# Substitutions in a minibinder against an Ascaridoidea protein

The target is a protein from Ascaridoidea annotated as containing a receptor ligand binding region domain; the sequence used here may be just one domain of it.

Target sequence: MNSSASQSTKELGSKESRRTKLRPSTREPEEYIFIMRAGETIDEVFPNWIEQSHLDQNYYCPFNLNIPIELPRRENNAHEYAIDPPLSECGMAMSQIVARQLKKKRINLRYIFSSPALACIQTATQLAKILRKTGIICVEGGISGDAESMNVTMSLESLLKQRYPIDITYKPILNKLPNEDFEETIERIAGIFKQLSSKGTPSLFVCDTLAMYAICIATERQFRPRGIVRETYMKQAFPAASIMTIRQHKTDEQIVFELLLDYLCPITHIAGCTRINPAYLRSDENEDIVRQ

Starting minibinder, 87 residues: MSEYGLLIFYLKDKEFLFPIFLLENEESARKSLKKRLKKVVKFAEKNGISEFDKVKLFFNLPGSELTDEQIKKIVIEELKKFGIKIK

Folding the sequences together gives this model.
Amino acid sequence: MNSSASQSTKELGSKESRRTKLRPSTREPEEYIFIMRAGETIDEVFPNWIEQSHLDQNYYCPFNLNIPIELPRRENNAHEYAIDPPLSECGMAMSQIVARQLKKKRINLRYIFSSPALACIQTATQLAKILRKTGIICVEGGISGDAESMNVTMSLESLLKQRYPIDITYKPILNKLPNEDFEETIERIAGIFKQLSSKGTPSLFVCDTLAMYAICIATERQFRPRGIVRETYMKQAFPAASIMTIRQHKTDEQIVFELLLDYLCPITHIAGCTRINPAYLRSDENEDIVRQ
Amino acid sequence: MSEYGLLIFYLKDKEFLFPIFLLENEESARKSLKKRLKKVVKFAEKNGISEFDKVKLFFNLPGSELTDEQIKKIVIEELKKFGIKIK
Repeated sequence: MNSSASQSTKELGSKESRRTKLRPSTREPEEYIFIMRAGETIDEVFPNWIEQSHLDQNYYCPFNLNIPIELPRRENNAHEYAIDPPLSECGMAMSQIVARQLKKKRINLRYIFSSPALACIQTATQLAKILRKTGIICVEGGISGDAESMNVTMSLESLLKQRYPIDITYKPILNKLPNEDFEETIERIAGIFKQLSSKGTPSLFVCDTLAMYAICIATERQFRPRGIVRETYMKQAFPAASIMTIRQHKTDEQIVFELLLDYLCPITHIAGCTRINPAYLRSDENEDIVRQ
Repeated sequence: MSEYGLLIFYLKDKEFLFPIFLLENEESARKSLKKRLKKVVKFAEKNGISEFDKVKLFFNLPGSELTDEQIKKIVIEELKKFGIKIK
């Protein structure tokens, strides 16, 4: 693997003005916003995992090592986990790998904003722990692309009791999502992202696929002309545990966002390790199939 | 540097994939595997497993001082401490 942030920055800057050569006071990590999709969830690999593990309020027997041996306690395990599934072991591991990349870059996050979905909270928790942050996760319903899950997410009280590093002083912009169509959802997430990003950097957003899309098209013109993207393509564009880096800086009275494609090394998903489920392997047949 | 790999435990016609990491040298690998493999022990206890047919390692490629066989040896040693046999 060949990654050199200084080489990539040098190539990007070569077409710009001569002013990009020396930036001793920029402290580039201090201007950065990281947007991370939650890691892989159990149901993404094992669609019937609740039945197969016999999960109910008092019993749970994982049938695969990619399924966590223990789960957070919910008010109604089977119902809530059907709508708000947890990370797989691979999802936890990939989150830690991303966290170690940020640690190697010496990123000192000022804020972590997370969707209330359990997978997002768990992903954010792995980053907080590796980066040695406590009480830092700001739970924000307004960056959720999934209104259905909002009805079953864990309460702040439950998260604190189970020792998630939640910032209890944070007041979310939204606790409840309005009735929205697709474009209204995209506009909401983009608006809330811009509002939260102004609170300070470096910051991390941990979110779902639709929020990754919304923030992507809101922040940089090179993504805006991409046109309309189908949901399945969005999932291909923003795979589990994928992360993008956005630089926030001011020009006059406006805040400008710039996507930095080469700041972090590409995050490779281990599809093979999560694809031993026969139903998963047959997904390639569905793409080639003529409705038969 | 973040290194990761996959352990695959075999039992009859089943394969159990388990991600591992921090395998740069023997010291880091022993520390990481000691912690990670407790989950394998708990899984085995819940499923009444005392023996796996074999274990293989995939994706231990970038930057490790250890060979796949050295990592496999550590895995076998750690599981043996809890009465779980390989092979």

The site spans a target loop from Y60 to E70, a helical surface from E89 to R100, and a second loop from I267 to I270. All structures and effects on binding are computed estimates, untested by experiment.

## 1. K46A

Taken alone, the K46A variant may well bind the target as tightly as the starting design, by prediction. Binder K46, in helix 1, hydrogen-bonds to the backbone of target Y60 and rests against P62, whereas alanine only grazes target C61. Binder P19 and R36 also lose their contacts with target E89. The lysine's interactions appear dispensable, but removing them brings no gain, and the starting design remains the running best.

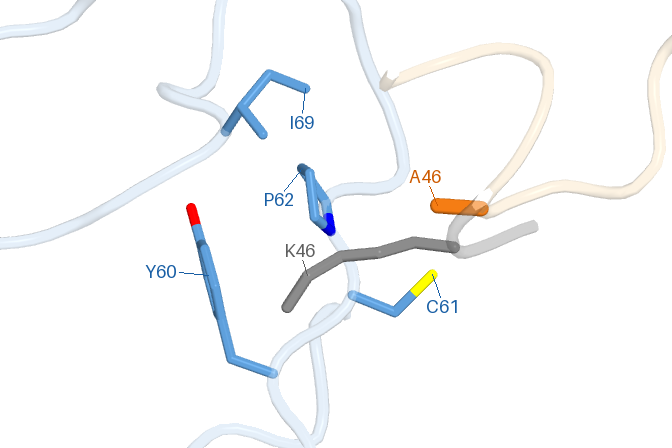
K46A beside target Y60, C61, P62 and I69, with the old side chain gray, the new one orange and target residues blue. Dashes in these pictures mark polar contacts in a single prediction; only those that persist from model to model count as bonds in the text.

## 2. Y4N

Relative to the running best, Y4N is predicted to be detrimental to binding. Both side chains at this strand 1 position lie against target I97, and binder M1 gains a contact with target C265. The contacts alone do not explain the decline, though a small polar amide probably covers isoleucine less well than an aromatic ring does. Y4 stays.

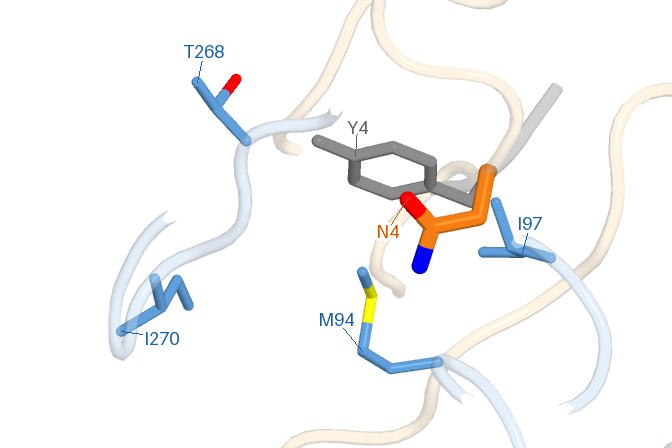
Y4N with target M94, I97, T268 and I270.

## 3. F16L and K46W

Predicted affinity class for F16L with K46W: severely compromised. In the running best, binder F16 in strand 2 lies against target N64 and L65, while binder K46 meets Y60 and P62 of the same target loop. The variant has no reliable modeled placement, so its new contacts are unknown. Neither substitution can be blamed separately, and both are dropped.

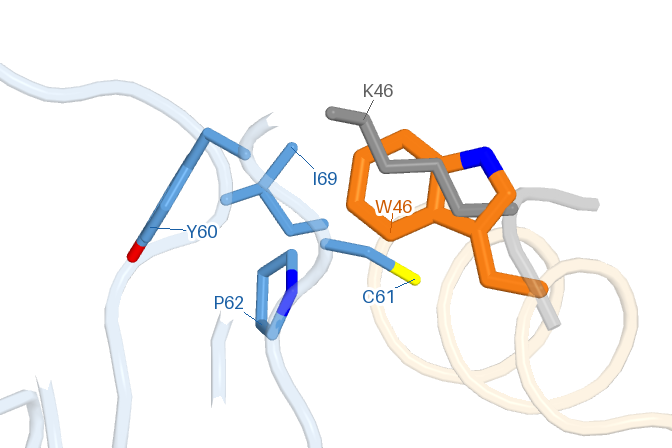
K46W near target Y60, C61, P62 and I69.

## 4. N60I and L61I

With N60I and L61I, the modeled complex seems much more tightly bound. Neither original residue in this binder loop holds a consistent contact with the target. Now I60 meets target H269, and I61 nestles against target I97 and I267. Elsewhere, binder S2 gains a hydrogen bond to target R100, and binder Y4 packs against and hydrogen-bonds to target Q96, which binder F21 releases.

The branched hydrophobic side chains plausibly extend the interface to where the target's helical surface meets its second loop. Their individual shares are unresolved, and both enter the new running best.

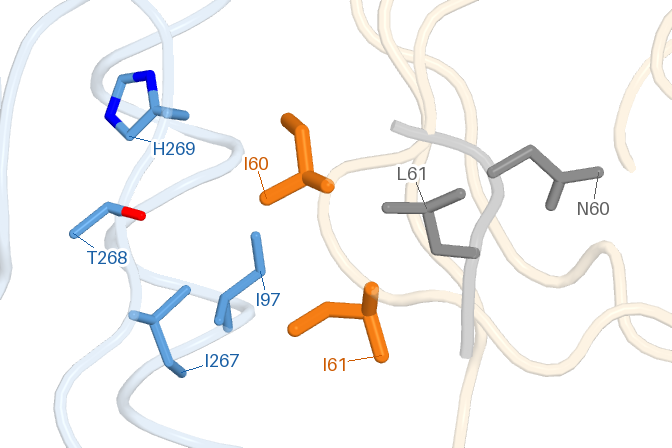
N60I and L61I, with the old binder laid onto the new pose, beside target I97, I267, T268 and H269.

## 5. Y4K and V40M

The variant carrying Y4K and V40M is expected to bind far less tightly than the running best. Binder Y4 now lies across target A93, Q96, I97 and R100, hydrogen-bonding to Q96 and R100, while binder V40 in helix 1 touches target L65. After the substitutions, no dependable binding arrangement emerges. Lysine could be repelled by R100, and methionine could crowd L65, but the pair does not separate these possibilities. Neither is kept.

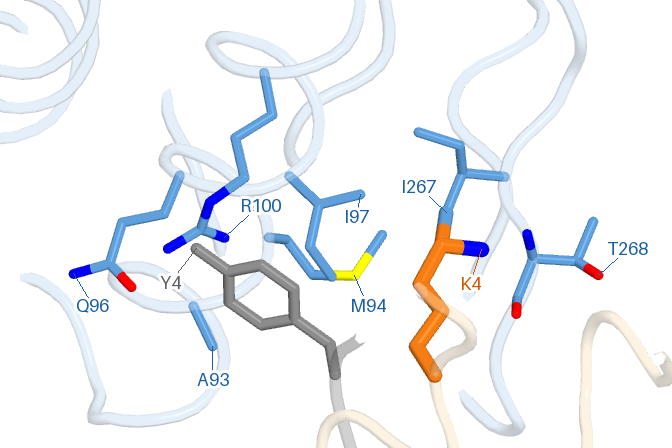
Y4K among target residues including A93, Q96, I97 and R100.

## 6. L22V

The prediction is that L22V is likely detrimental to binding. Binder L22, in a loop, only brushes target R100, and the shorter valine makes no lasting contact. Binder F21 regains target Q96, but binder Y4 loses its packing there and its hydrogen bonds to Q96 and R100. The cost may therefore be indirect, through the seating of the tyrosine. L22 is retained.

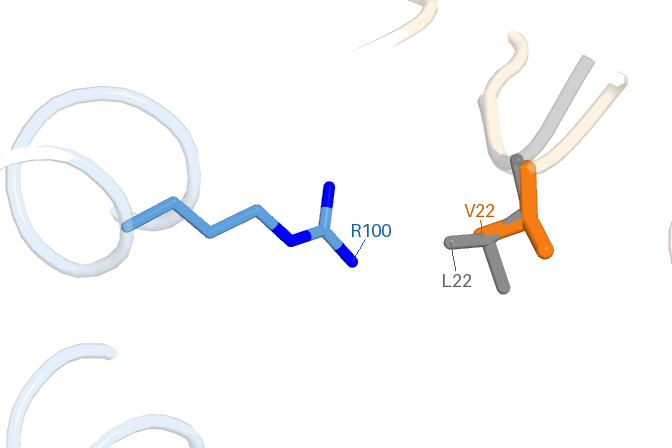
L22V next to target R100.

## 7. S28E

Computed affinity class for S28E: severely compromised. Neither serine nor glutamate at this helix 1 position contacts the target consistently. Elsewhere, binder S2 lets go of target R100 and binder L17 loses its backbone hydrogen bond with target N66, while binder L22 settles against R100. Local contacts do not explain how the substitution causes these shifts. S28 stays.

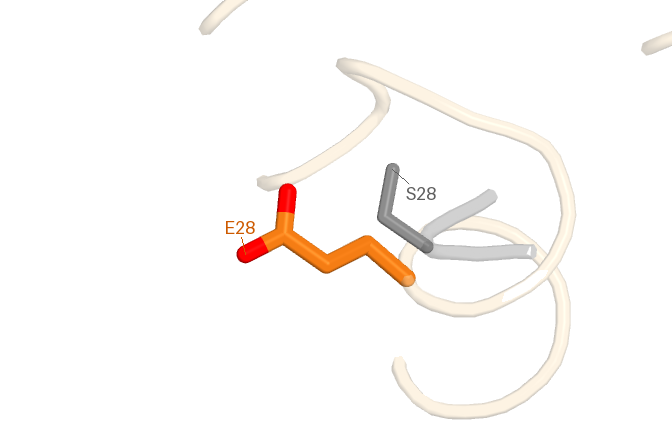
S28E, with no target residue close enough to be drawn.

## 8. E15I and I61V

With E15I and I61V, the complex seems far more loosely bound in the prediction. In the running best, binder E15 in strand 2 makes a backbone hydrogen bond to target N64, and binder I61 contacts target I97 and I267. The variant cannot be placed on the target with confidence. Valine may underfill the hydrophobic patch, or replacing glutamate may disturb the strand. The cause stays open, and both substitutions are discarded.

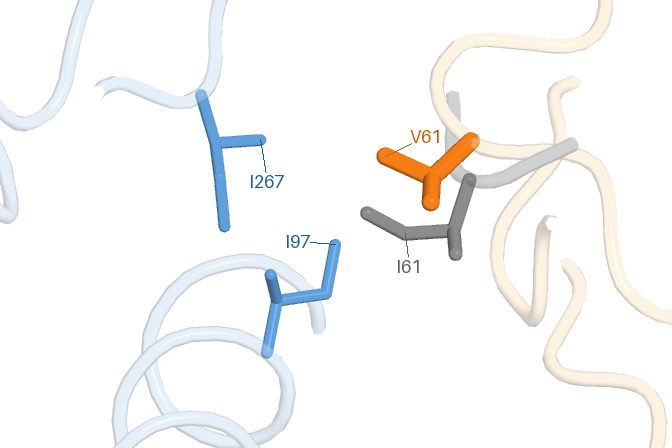
I61V, with the variant laid onto the earlier design's pose, beside target I97 and I267.

## 9. R36K

Taken alone, the R36K variant is predicted to bind less tightly than the running best. Binder R36 in helix 1 forms a salt bridge with target E89, which lysine scarcely reaches. Binder Y4 also trades its hydrogen bonds to target Q96 and R100 for one to H269. Since the charge is unchanged, arginine's reach and broad guanidinium group probably matter here. R36 is kept.

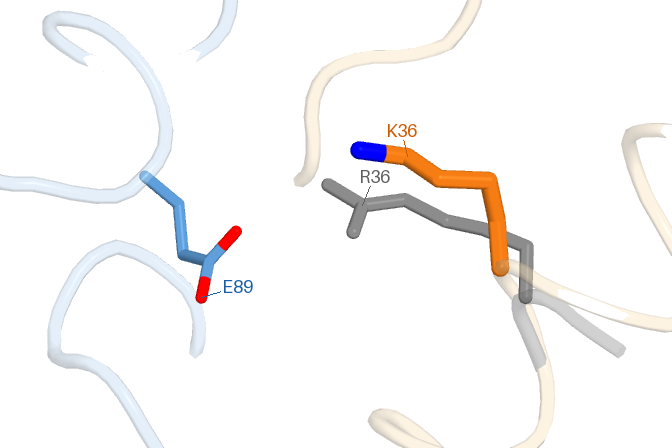
R36K opposite target E89.

## 10. F43Y

Relative to the running best, F43Y is computed to be strongly detrimental to binding. Binder F43 in helix 1 sits against target P62, F63, N64 and L65. Tyrosine keeps those contacts, reaches target I69 and hydrogen-bonds to the backbone of F63. However, binder S2 loses target R100, and binder Y4 loses its hydrogen bond to target Q96.

Accommodating the hydroxyl may shift the binder, or cost more in lost hydration than the new bond repays. F43 stays despite tyrosine's extra local contacts.

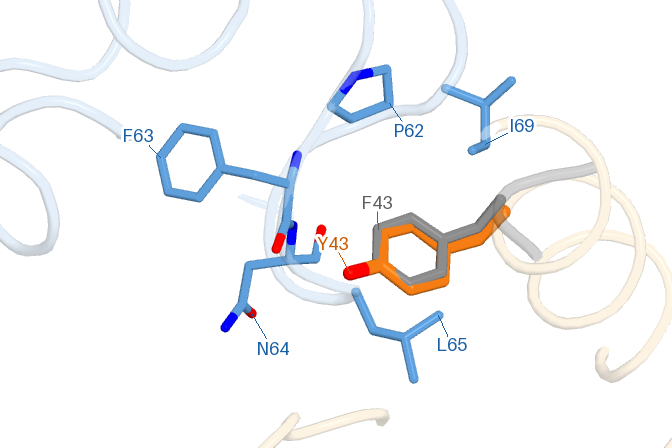
F43Y against target P62, F63, N64, L65 and I69.

## 11. F16Y

Predicted affinity class for F16Y: compromised. Both rings at this strand 2 position rest on target N64 and L65, so the contacts offer no clear explanation. The added hydroxyl gains no hydrogen bond to the target and may be awkward to accommodate. The running best is unchanged.

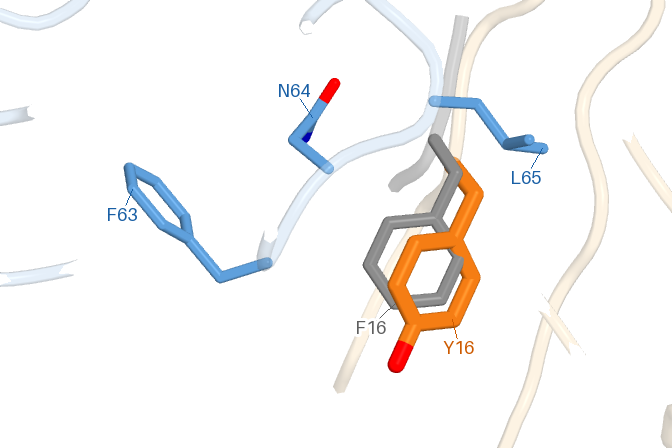
F16Y beside target F63, N64 and L65.

## 12. F16N

With F16N, the modeled complex seems more tightly bound. Asparagine preserves the contacts with target N64 and L65 and adds a hydrogen bond to the L65 backbone. Binder L17 also gains target C90, and binder F52 gains target L65. A short amide apparently places a polar group where the loop backbone can use it, which tyrosine's distant hydroxyl does not. N16 joins I60 and I61 in the running best.

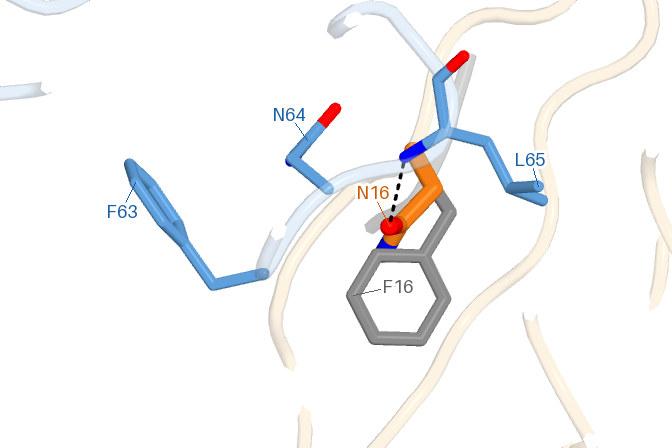
F16N beside target F63, N64 and L65.

## 13. L22D and F43H

By prediction, the variant with L22D and F43H may well bind as tightly as the running best. Aspartate turns binder L22's glancing contact with target R100 into a salt bridge, and histidine maintains binder F43's packing against target F63, N64 and L65. Both could be neutral, or a gain from one could offset a loss from the other. Neither is carried forward.

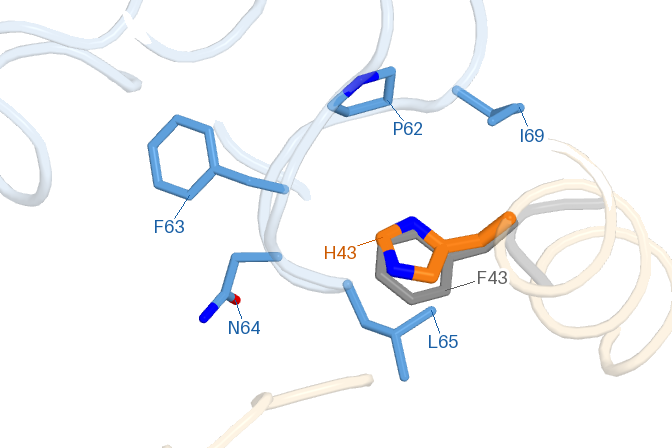
F43H against target P62, F63, N64, L65 and I69.

## 14. I8Y

I8Y is expected to be strongly detrimental to binding relative to the running best. Binder I8 in strand 1 only skims target I270, and tyrosine makes fuller contact with it. Meanwhile, binder Y4 loses its packing against target Q96 and its hydrogen bonds to Q96 and R100. The bulkier ring may displace the strand that carries both residues. I8 is retained.

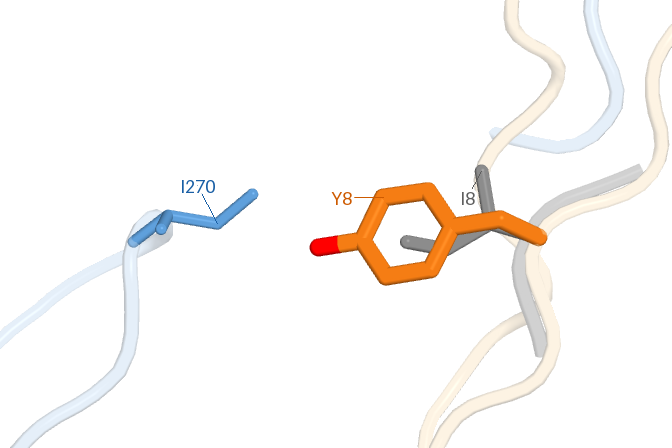
I8Y next to target I270.

## 15. I60R

Computed affinity class for I60R: essentially unaltered. Binder I60 leans on target H269, whereas arginine in this loop finds no stable partner on the target. Binder Y4 gives up its hydrogen bonds to target Q96 and R100 and engages H269, while binder L17 gains target I270. These new contacts may compensate, and isoleucine seems not to be essential at position 60. With no gain from arginine, I60 stays.

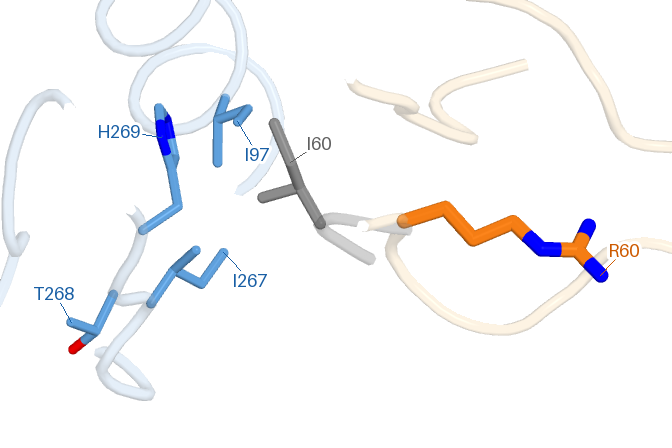
I60R near target I97, I267, T268 and H269.

## 16. Y4V

With Y4V, the complex is predicted to be far more loosely bound. Binder Y4 lies against target Q96, I97 and R100 and hydrogen-bonds to Q96 and R100, whereas the valine variant yields no trustworthy bound structure. Valine lacks both the ring's reach and the hydroxyl, which suggests that a small hydrophobic side chain is insufficient here. Y4 is kept.

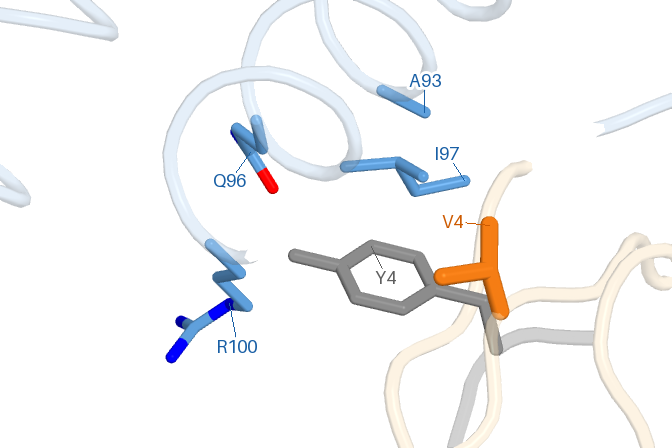
Y4V, with the variant laid onto the earlier design's pose, beside target A93, Q96, I97 and R100.

## The final design and what the target wants

The overall best is variant 12, which carries F16N, N60I and L61I. It has a confidently modeled interface and is predicted to bind much more tightly than the starting design.

Final sequence: MSEYGLLIFYLKDKENLFPIFLLENEESARKSLKKRLKKVVKFAEKNGISEFDKVKLFFIIPGSELTDEQIKKIVIEELKKFGIKIK

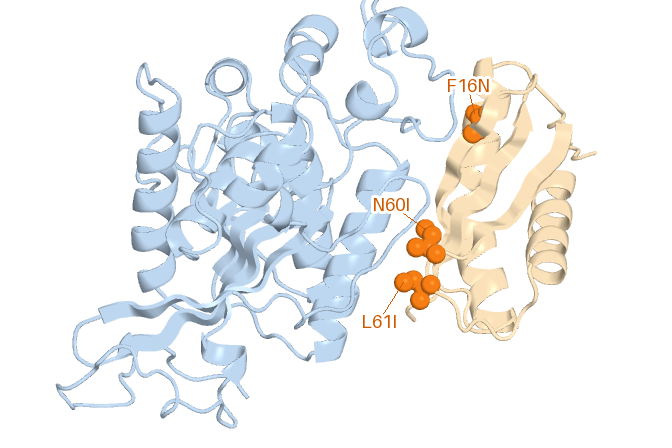
The whole final complex, with the target pale blue, the binder pale orange and side chains that differ from the start as orange spheres.

Along the target's first loop, the predictions favor hydrophobic packing combined with hydrogen bonds involving the backbone. Binder F9, F18, V40, F43 and F52 gather around target L65, while binder E15, N16 and L17 bond to target N64, L65 and N66 respectively. Binder position 16 does better with asparagine than with phenylalanine or tyrosine. Position 43 suits phenylalanine, with histidine tolerated at least alongside L22D.

On the target's helical surface, the predictions favor tyrosine at binder position 4, spanning target Q96, I97 and R100, and arginine over lysine at position 36, facing target E89. Toward the second loop, they favor the isoleucine pair at binder positions 60 and 61, with I61 bridging target I97 and I267. Position 60 also accepts arginine, and position 46 accepts alanine in the starting design.

The predictions argue against small side chains at binder position 4, tyrosine at 8, 16 or 43, valine at 22 and glutamate at 28. They favor judging each added contact by the whole interface, since a local gain can come with losses elsewhere.